# Editing a minibinder against an Acinetobacter WYL domain-containing protein

The target was a WYL domain-containing protein from Acinetobacter.

Target sequence: MTIQDRKQITFQYNSKLRTVQPYKLIHHHGSWYLAAVRNDQLQLRAYRLSRIGKDCQIQYHLGQFEPDIEILKQLKNEESIWFGKEKKEIVLSVQHQAAEHFEQRQLFPEQQIMKKNDDGSLIISSRIVHQDQIKSLIRFWIPHVKVISPIELQQSVESDLKSYLEI

Starting binder sequence: MSREKIELFAEIFSRNMSFKRSKSLMKNIVKDADVESVVEIWLEAKKYGQASADLVEDLLADLLDDEDLPEELKENIREILKKIKELQ

In silico complex, binder last:
């Protein structure tokens, strides 16, 4: 495997050629991703394996690259494809119909129960890197979970629902 | 910002959430709310105790060093802190 050999590879991704330094394979929500650094950037990125080599063969370069120590540190304990980004706090309401599920296990990233209301509803907090990370989880729990903060995330969810309902 | 959200955020700041997570929440609030709403959150937090009010003030002060926060919002934070000082 090229990752163990520290060899650069070139492949087509989203209709563009990418030459990258591969670092790690990461499994995330049923899909495999290649964590790699583009030669023209010093930033770790995730490439979905199902999209690599879809339209053309992968090219393997002969020379070895020197792994960046800061990139290796990022990856040591990383279990997510959302690399190197400041995590953002979100606050959610959970109606009583779903509350037991959130009390029994952590369903949202870094979930913390902030308040349990008298009506059985919860206020929870979670930390995320990108809103796409959490929107799929929020959709699973509609109509029982809503975003209190940040307002733009709730607006984004509402916009998706309006689009689905064609209103 | 609704009165219900003001009361909720003040209660959250009175709870045992880390400074780092509280700062991230306050950053969202400053982006979403006007100066007066944030002052109201501070006033409501004070009802939970001086420690909660001090936390709100400390979070706001720490956001002034945030490189990603627009200067317009930092000007709002300075106004909030000025109003808080006047109320003490």
């Amino acid at each position: 495997m090229t990752i163990q050999d520290r060899k650069q590879i070139t492949f087509q991704y989203n209709s563009k050629l990418r030459t990258v330094q591969p670092y790690k394979l990461i499994h995330h929500h049923g899909s495999w991703y290649l964590a790699a650094v583009r030669n023209d950037q010093l930033q770790l990125r995730a490439y979905r394996l199902s999209r690599i080599g879809k339209d053309c063969q992968i090219q393997y370069h002969l020379g070895q690259f020197e792994p960046d120590i800061e990139i290796l540190k990022q990856l040591k304990n990383e279990e997510s494809i959302w690399f190197g980004k400041e995590k953002k706090e979100i606050v959610l309401s959970v109606q009583h119909q779903a509350a037991e599920h959130f009390e029994q296990r952590q369903l949202f990233p870094e979930q913390q129960i902030m308040k349990k209301n008298d009506d059985g509803s919860l206020i929870i907090s979670s930390r995320i890197v990108h809103q796409d990370q959490i929107k799929s989880l929020i959709r699973f729990w509609i109509p029982h979970v809503k975003v209190i903060s940040p307002i733009e995330l709730q607006q984004s969810v509402e916009s998706d629902l309006k689009s689905y309902l064609e209103i | 910002m609704s009165r219900e959200k003001i009361e909720l955020f003040a209660e959250i700041f009175s709870r045992n959430m880390s400074f780092k997570r509280s700062k991230s929440l306050m950053k969202n609030i400053v982006k979403d709310a006007d100066v007066e709403s944030v002052v109201e959150i501070w006033l409501e937090a004070k009802k939970y105790g001086q420690a909660s009010a001090d936390l709100v003030e400390d979070l706001l002060a720490d956001l002034l060093d945030d490189e990603d926060l627009p200067e317009e919002l930092k000007e709002n934070i300075r106004e909030i802190l000025k109003k808080i000082k006047e109320l003490q």

Every structure and outcome here is a computed view of the interface, and none was measured in a lab.

(1) The Phe9Leu variant probably bound the target far worse than the starting design, which served as the reference. In the binder's first helix, Phe9 had rested against the target's Ile148 and Ser149. With leucine there, the binder could not be placed reliably on the target. Leucine is still hydrophobic, so the loss suggests that this patch needs the size or flat face of an aromatic ring.

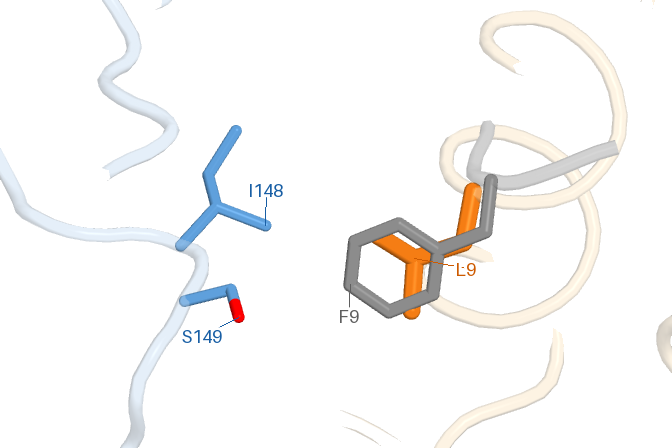
Phe9Leu beside target Ile148 and Ser149, with the old side chain in gray, the new one in orange and target residues in blue. These views use one predicted model apiece and draw its polar contacts as dashes; some don't hold up in repeat predictions, and the text doesn't count them.

(2) Predicted binding by the Glu11Lys variant trailed far behind that of the reference. Binder Glu11, also in the first helix, had lain against target Lys115 and formed a salt bridge with it. The variant had no dependable pose to inspect, but reversing the charge would be expected to turn that attraction into repulsion.

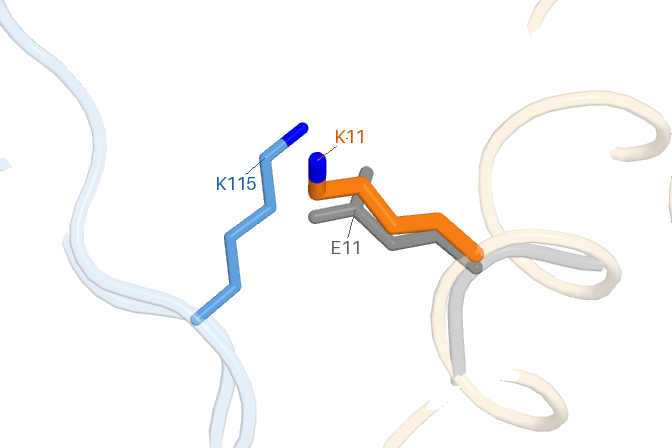
Glu11Lys with target Lys115.

(3) Next came Arg21Ala, which hurt predicted binding. From the binder's second helix, Arg21 had made a salt bridge with target Glu89 and hydrogen bonds to target Gln112, Ser125 and the backbone of Glu110. It also leaned on target Arg127, despite their shared positive charge. Alanine left the binder's placement uncertain, so the polar network was apparently worth more than any relief from that repulsion.

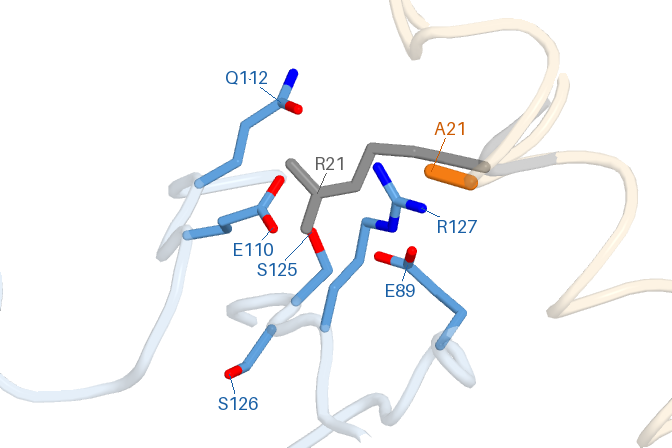
Arg21Ala laid onto the reference pose, among target Glu89, Glu110, Gln112, Ser125 and Arg127.

(4) With Leu8Ala in place, the binder was predicted to hold the target more loosely. Leu8, in the first helix, had nestled against target Ile123 and Ile148, both on strands. No clear binding arrangement emerged for the variant. A lone methyl group is probably too short to cover those two hydrophobic side chains.

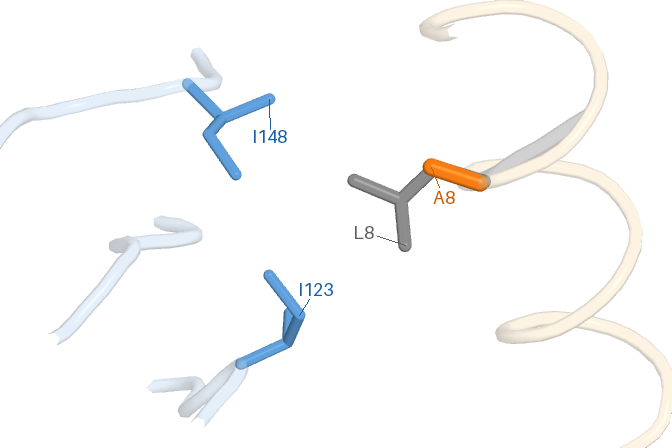
Leu8Ala laid onto the reference pose, with target Ile123 and Ile148.

(5) The Glu11Ala variant bound the target worse, according to the prediction. The salt bridge to target Lys115 disappeared, alanine found no lasting partner, and the binder shifted. The setback was smaller than with lysine at this position, which fits the idea that removing an attraction costs something and replacing it with a repulsion costs more.

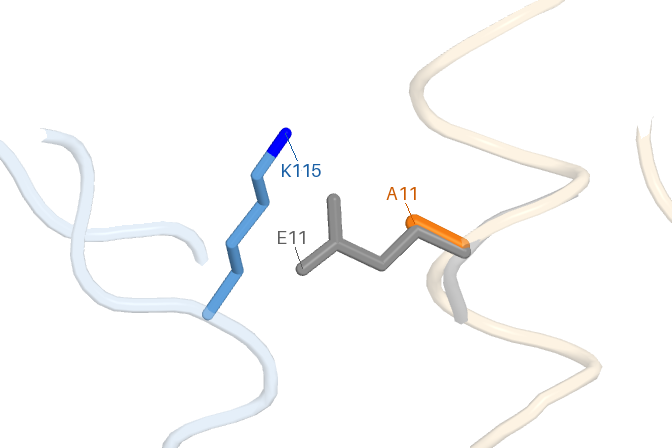
Glu11Ala and target Lys115, with the old binder laid onto the new pose.

(6) Computed binding by the Leu25Glu variant fell short of the reference. Leu25, in the second helix, had sat against target Glu89 and Val91, and the variant gave no trustworthy pose. Glutamate seems poorly suited to both neighbors, since it brings a negative charge toward an acidic residue and takes hydrophobic cover away from the valine.

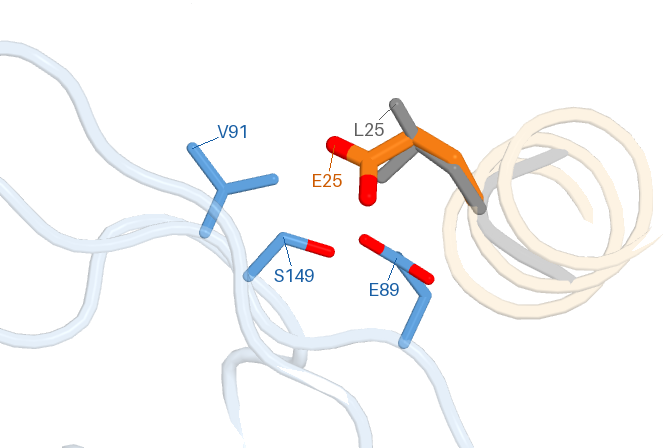
Leu25Glu laid onto the reference pose, near target Glu89, Val91 and Ser149.

(7) Consider Arg21Thr, which badly hurt modelled binding. As with alanine, the binder had no well-defined position on the target. Threonine can form hydrogen bonds, but it lacks the charge and reach that let arginine connect target Glu89, Glu110, Gln112 and Ser125. Its branched side chain is also less comfortable in a helix, which may be why it fared worse than alanine.

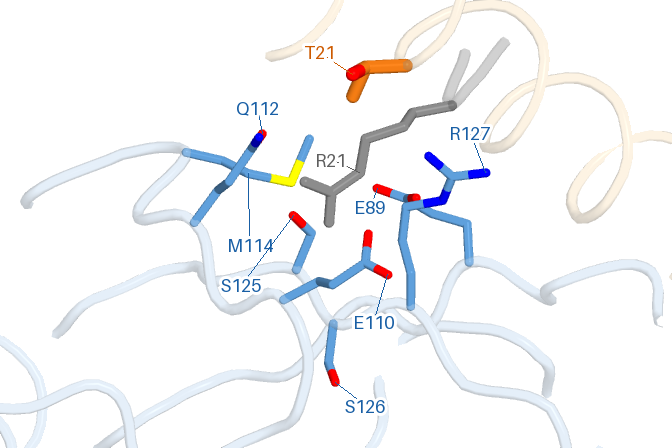
Arg21Thr with target residues including Glu89, Glu110, Gln112, Ser125 and Arg127.

(8) With Phe9Trp, the binder was expected to bind about as before, and the reference stayed unchanged. Tryptophan kept the contacts with target Ile148 and Ser149 and also reached Val91. However, the pose moved, and binder Lys5, Ile12 and Leu25 lost their packing against target Ile148, Val91 and Glu89, respectively. The gains and losses may have cancelled out. Taken with the leucine result, this pointed to a preference for an aromatic ring at position 9.

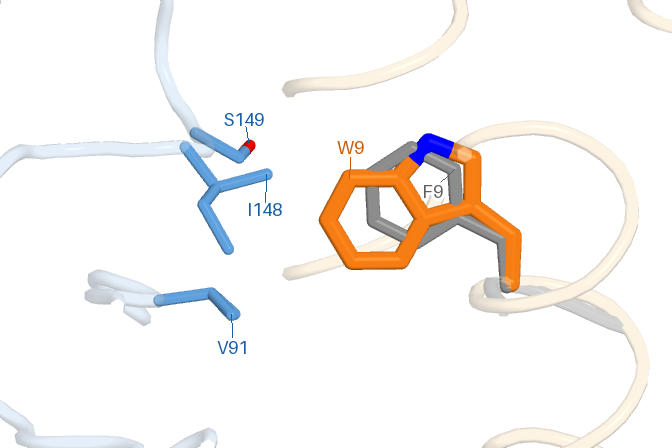
Phe9Trp with target Val91, Ile148 and Ser149, the old binder laid onto the new pose.

(9) The Ile12Leu + Met17Phe + Leu25Arg + Asp32Ser variant was predicted to bind far worse. In the reference, binder Ile12 touched target Val91 and Met114, and the binder's loop residue Met17 also met Met114. Binder Leu25 covered target Glu89 and Val91, while Asp32 hydrogen-bonded to the backbone of target Ile151. The variant could not be positioned with confidence. Disturbing so much hydrophobic packing is a plausible cause, but no single edit can be blamed.

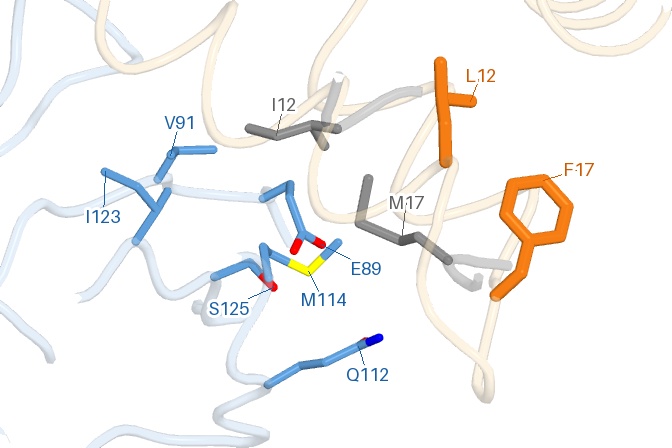
Met17Phe and Ile12Leu laid onto the reference pose, with target residues including Glu89, Val91, Met114 and Ile123.

(10) Modelled binding by the Met17Gln + Arg21Ala + Asn28Gln + Glu36Ser variant lagged far behind the reference, and its pose was unresolved. Besides removing the arginine's network, it altered binder Met17, which had touched target Met114, and binder Asn28, which had met target Pro150 and the backbone of Glu89. Glu36, in the binder's third helix, had no regular partner. The drop exceeded that of Arg21Ala alone, suggesting a further cost among the other edits.

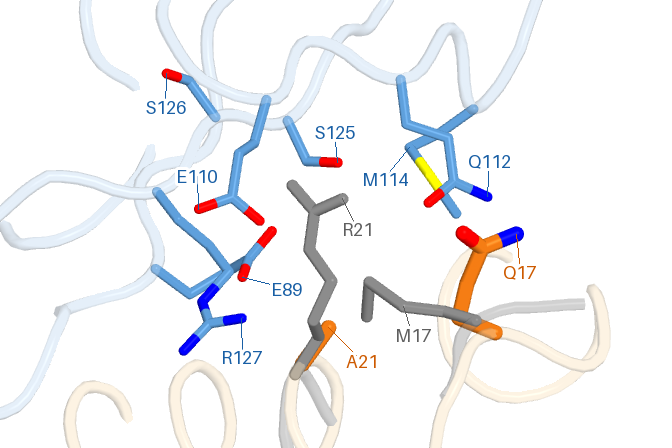
Arg21Ala and Met17Gln laid onto the reference pose, with target residues including Glu89, Gln112, Met114 and Arg127.

(11) Next came Ser18Asn, which helped predicted binding and became the new reference. Position 18 lies in the loop between the binder's first two helices. Neither serine nor asparagine made a consistent contact with the target at this stage, so the contacts did not explain the gain.

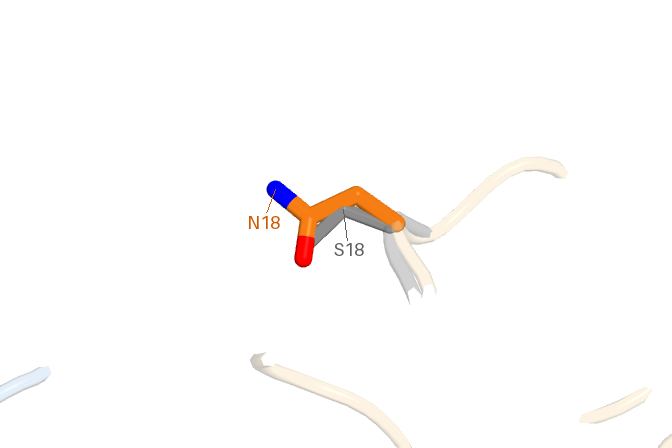
Ser18Asn, with the old binder laid onto the new pose and no target residue close enough to draw.

(12) Once Ser24Ile was added, the binder was predicted to hold the target far more loosely. Ser24, in the second helix, had hydrogen-bonded to the backbone of target Glu89, and the variant had no convincing pose. Isoleucine has no hydroxyl to offer, and its bulk may also keep the helix from approaching the target strand.

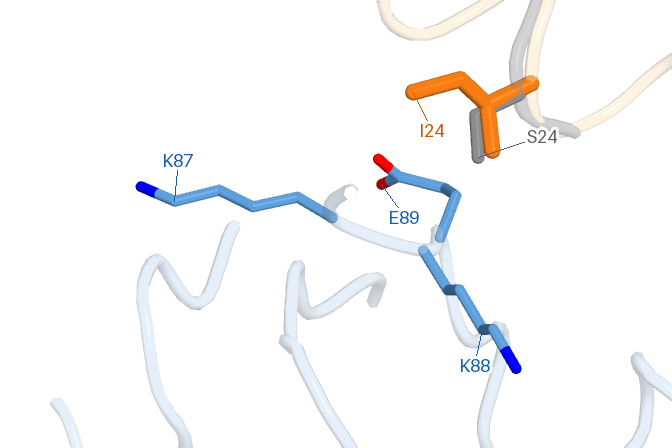
Ser24Ile beside target Lys87, Lys88 and Glu89.

(13) The Glu7Asp + Arg21Ser + Ser24Ile + Asp32Ser variant bound far worse in the prediction. Binder Glu7 had no stable contact, but the other edits replaced the residues behind the salt bridge to target Glu89 and hydrogen bonds to the target backbone at Glu89 and Ile151. No reliable pose remained. Ser24Ile alone had already caused a large drop, so this variant revealed little about its companions.

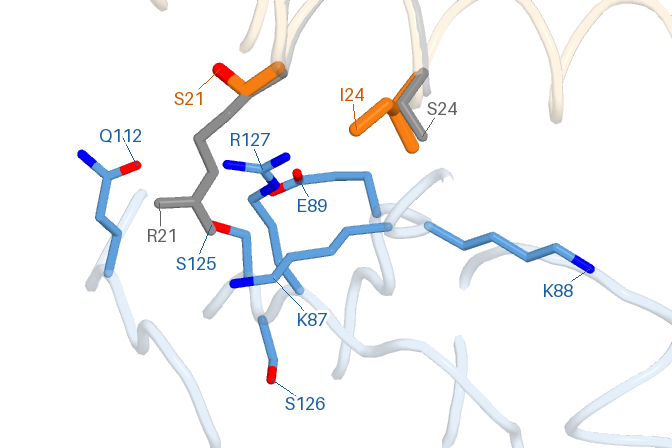
Arg21Ser and Ser24Ile laid onto the reference pose, with target residues including Lys88, Glu89, Gln112 and Arg127.

(14) Predicted binding by the Asp32Ser variant trailed that of the reference. Asp32, in the second helix, had pressed against target Ile151 and hydrogen-bonded to its backbone, whereas the shorter serine only grazed it. Binder Lys5 also lost its hydrogen bond to target Ile148, and binder Leu25 its packing against target Glu89. Aspartate's reach probably helped seat this edge of the interface.

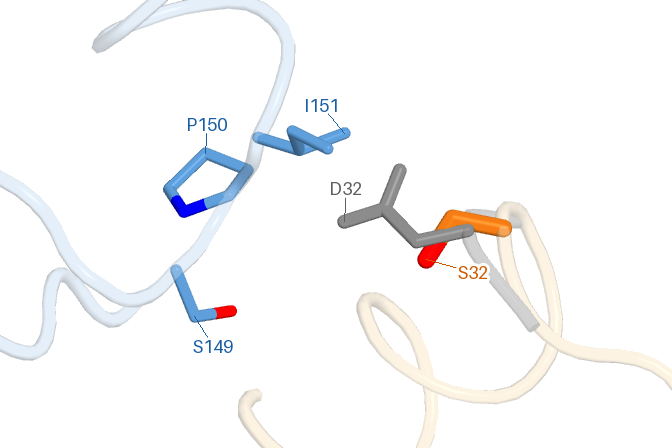
Asp32Ser with target Ser149, Pro150 and Ile151.

(15) Consider Lys5Glu + Asn16Arg + Lys20Met + Asp68Phe. This set helped modelled binding, and all four edits joined Ser18Asn in the reference. Binder position 5 gave up its hydrogen bond to target Ile148 and now only brushed it, while Arg16, like the asparagine before it, had no fixed partner. Position 20 traded a glancing contact with target Arg127 for packing against target Gln43. Phe68 made no persistent contact, but replaced a negative charge that had sat near target Glu86. The pose shifted, bringing binder Phe19 onto target Gln41 and binder Asp62 into a salt bridge with target Arg38, though binder Lys23 drew near the similarly charged target Arg45. Reduced repulsion at positions 20 and 68 may have contributed, but none of the edits was tested alone.

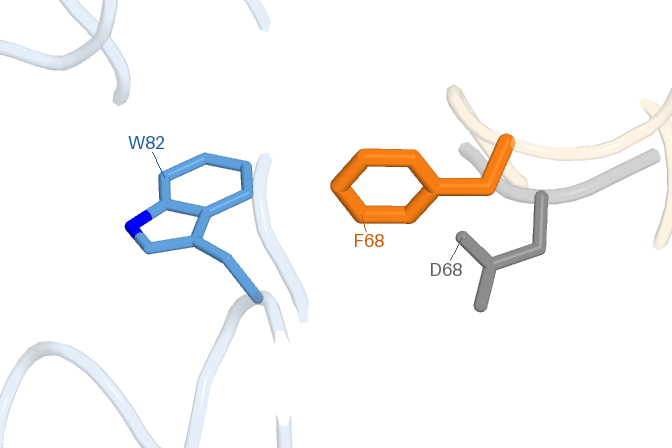
Asp68Phe near target Trp82, with the old binder laid onto the new pose.

(16) Once Asp65Phe was added, the binder was predicted to bind more tightly, and the edit was kept. In the fourth helix, Asp65 had touched target Tyr13 and Tyr47, hydrogen-bonded to Asn14 and formed a salt bridge with Arg18. Phenylalanine instead lay against target Arg48 and Arg51, whose flat charged groups and long stems can suit an aromatic ring. The binder moved again: its Ser14 and Arg16 engaged target Gln43, and its Met17 reached target Glu89. Binder Phe19 and Met20 left target Gln41 and Gln43, and binder Lys23 moved away from target Arg45. The gain may reflect this rearrangement as much as the ring's own contacts.

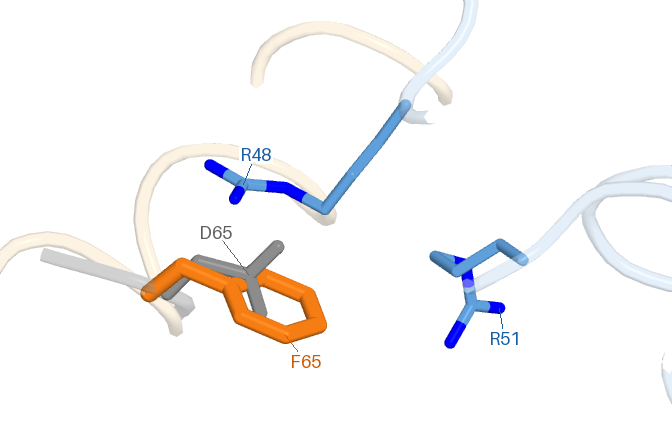
Asp65Phe with target Arg48 and Arg51, the old binder laid onto the new pose.

The best design overall carried Lys5Glu + Asn16Arg + Ser18Asn + Lys20Met + Asp65Phe + Asp68Phe. It was predicted to bind far better than the start, with a confidently modelled interface.

Final binder sequence: MSREEIELFAEIFSRRMNFMRSKSLMKNIVKDADVESVVEIWLEAKKYGQASADLVEDLLADLLFDEFLPEELKENIREILKKIKELQ

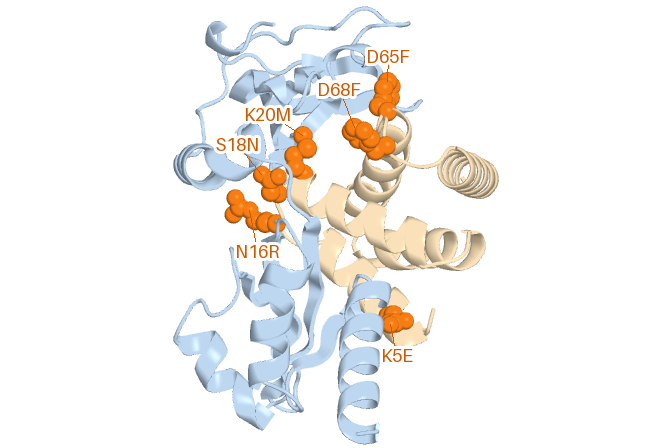
The final complex, with the target in pale blue, the binder in pale orange and side chains that differ from the start as orange spheres.

For this target, the predictions favor hydrophobic cover over the strand residues Val91, Met114, Ile123 and Ile148. In the binder, that means Leu8, an aromatic ring at position 9 and Leu25, with Ile12 and Met17 alongside. They also favor well-placed polar side chains: an acid at 11 for target Lys115, arginine at 21 for target Glu89 and its neighbors, and a small serine at 24 and aspartate at 32 for the target backbone.

The final model extended beyond that core. Binder Phe65 met target Arg48 and Arg51, binder Asn18 and Met20 both reached target Trp82, and acids along the fourth helix paired with target Lys16, Arg18, Arg38 and Arg48. Of these residues, only Asn18 and Phe65 were supported by single edits. The predictions argue against smaller side chains at binder positions 8, 9, 21 and 32, a neutral or positive residue at 11, hydrophobic bulk at 24, and an acid at 25.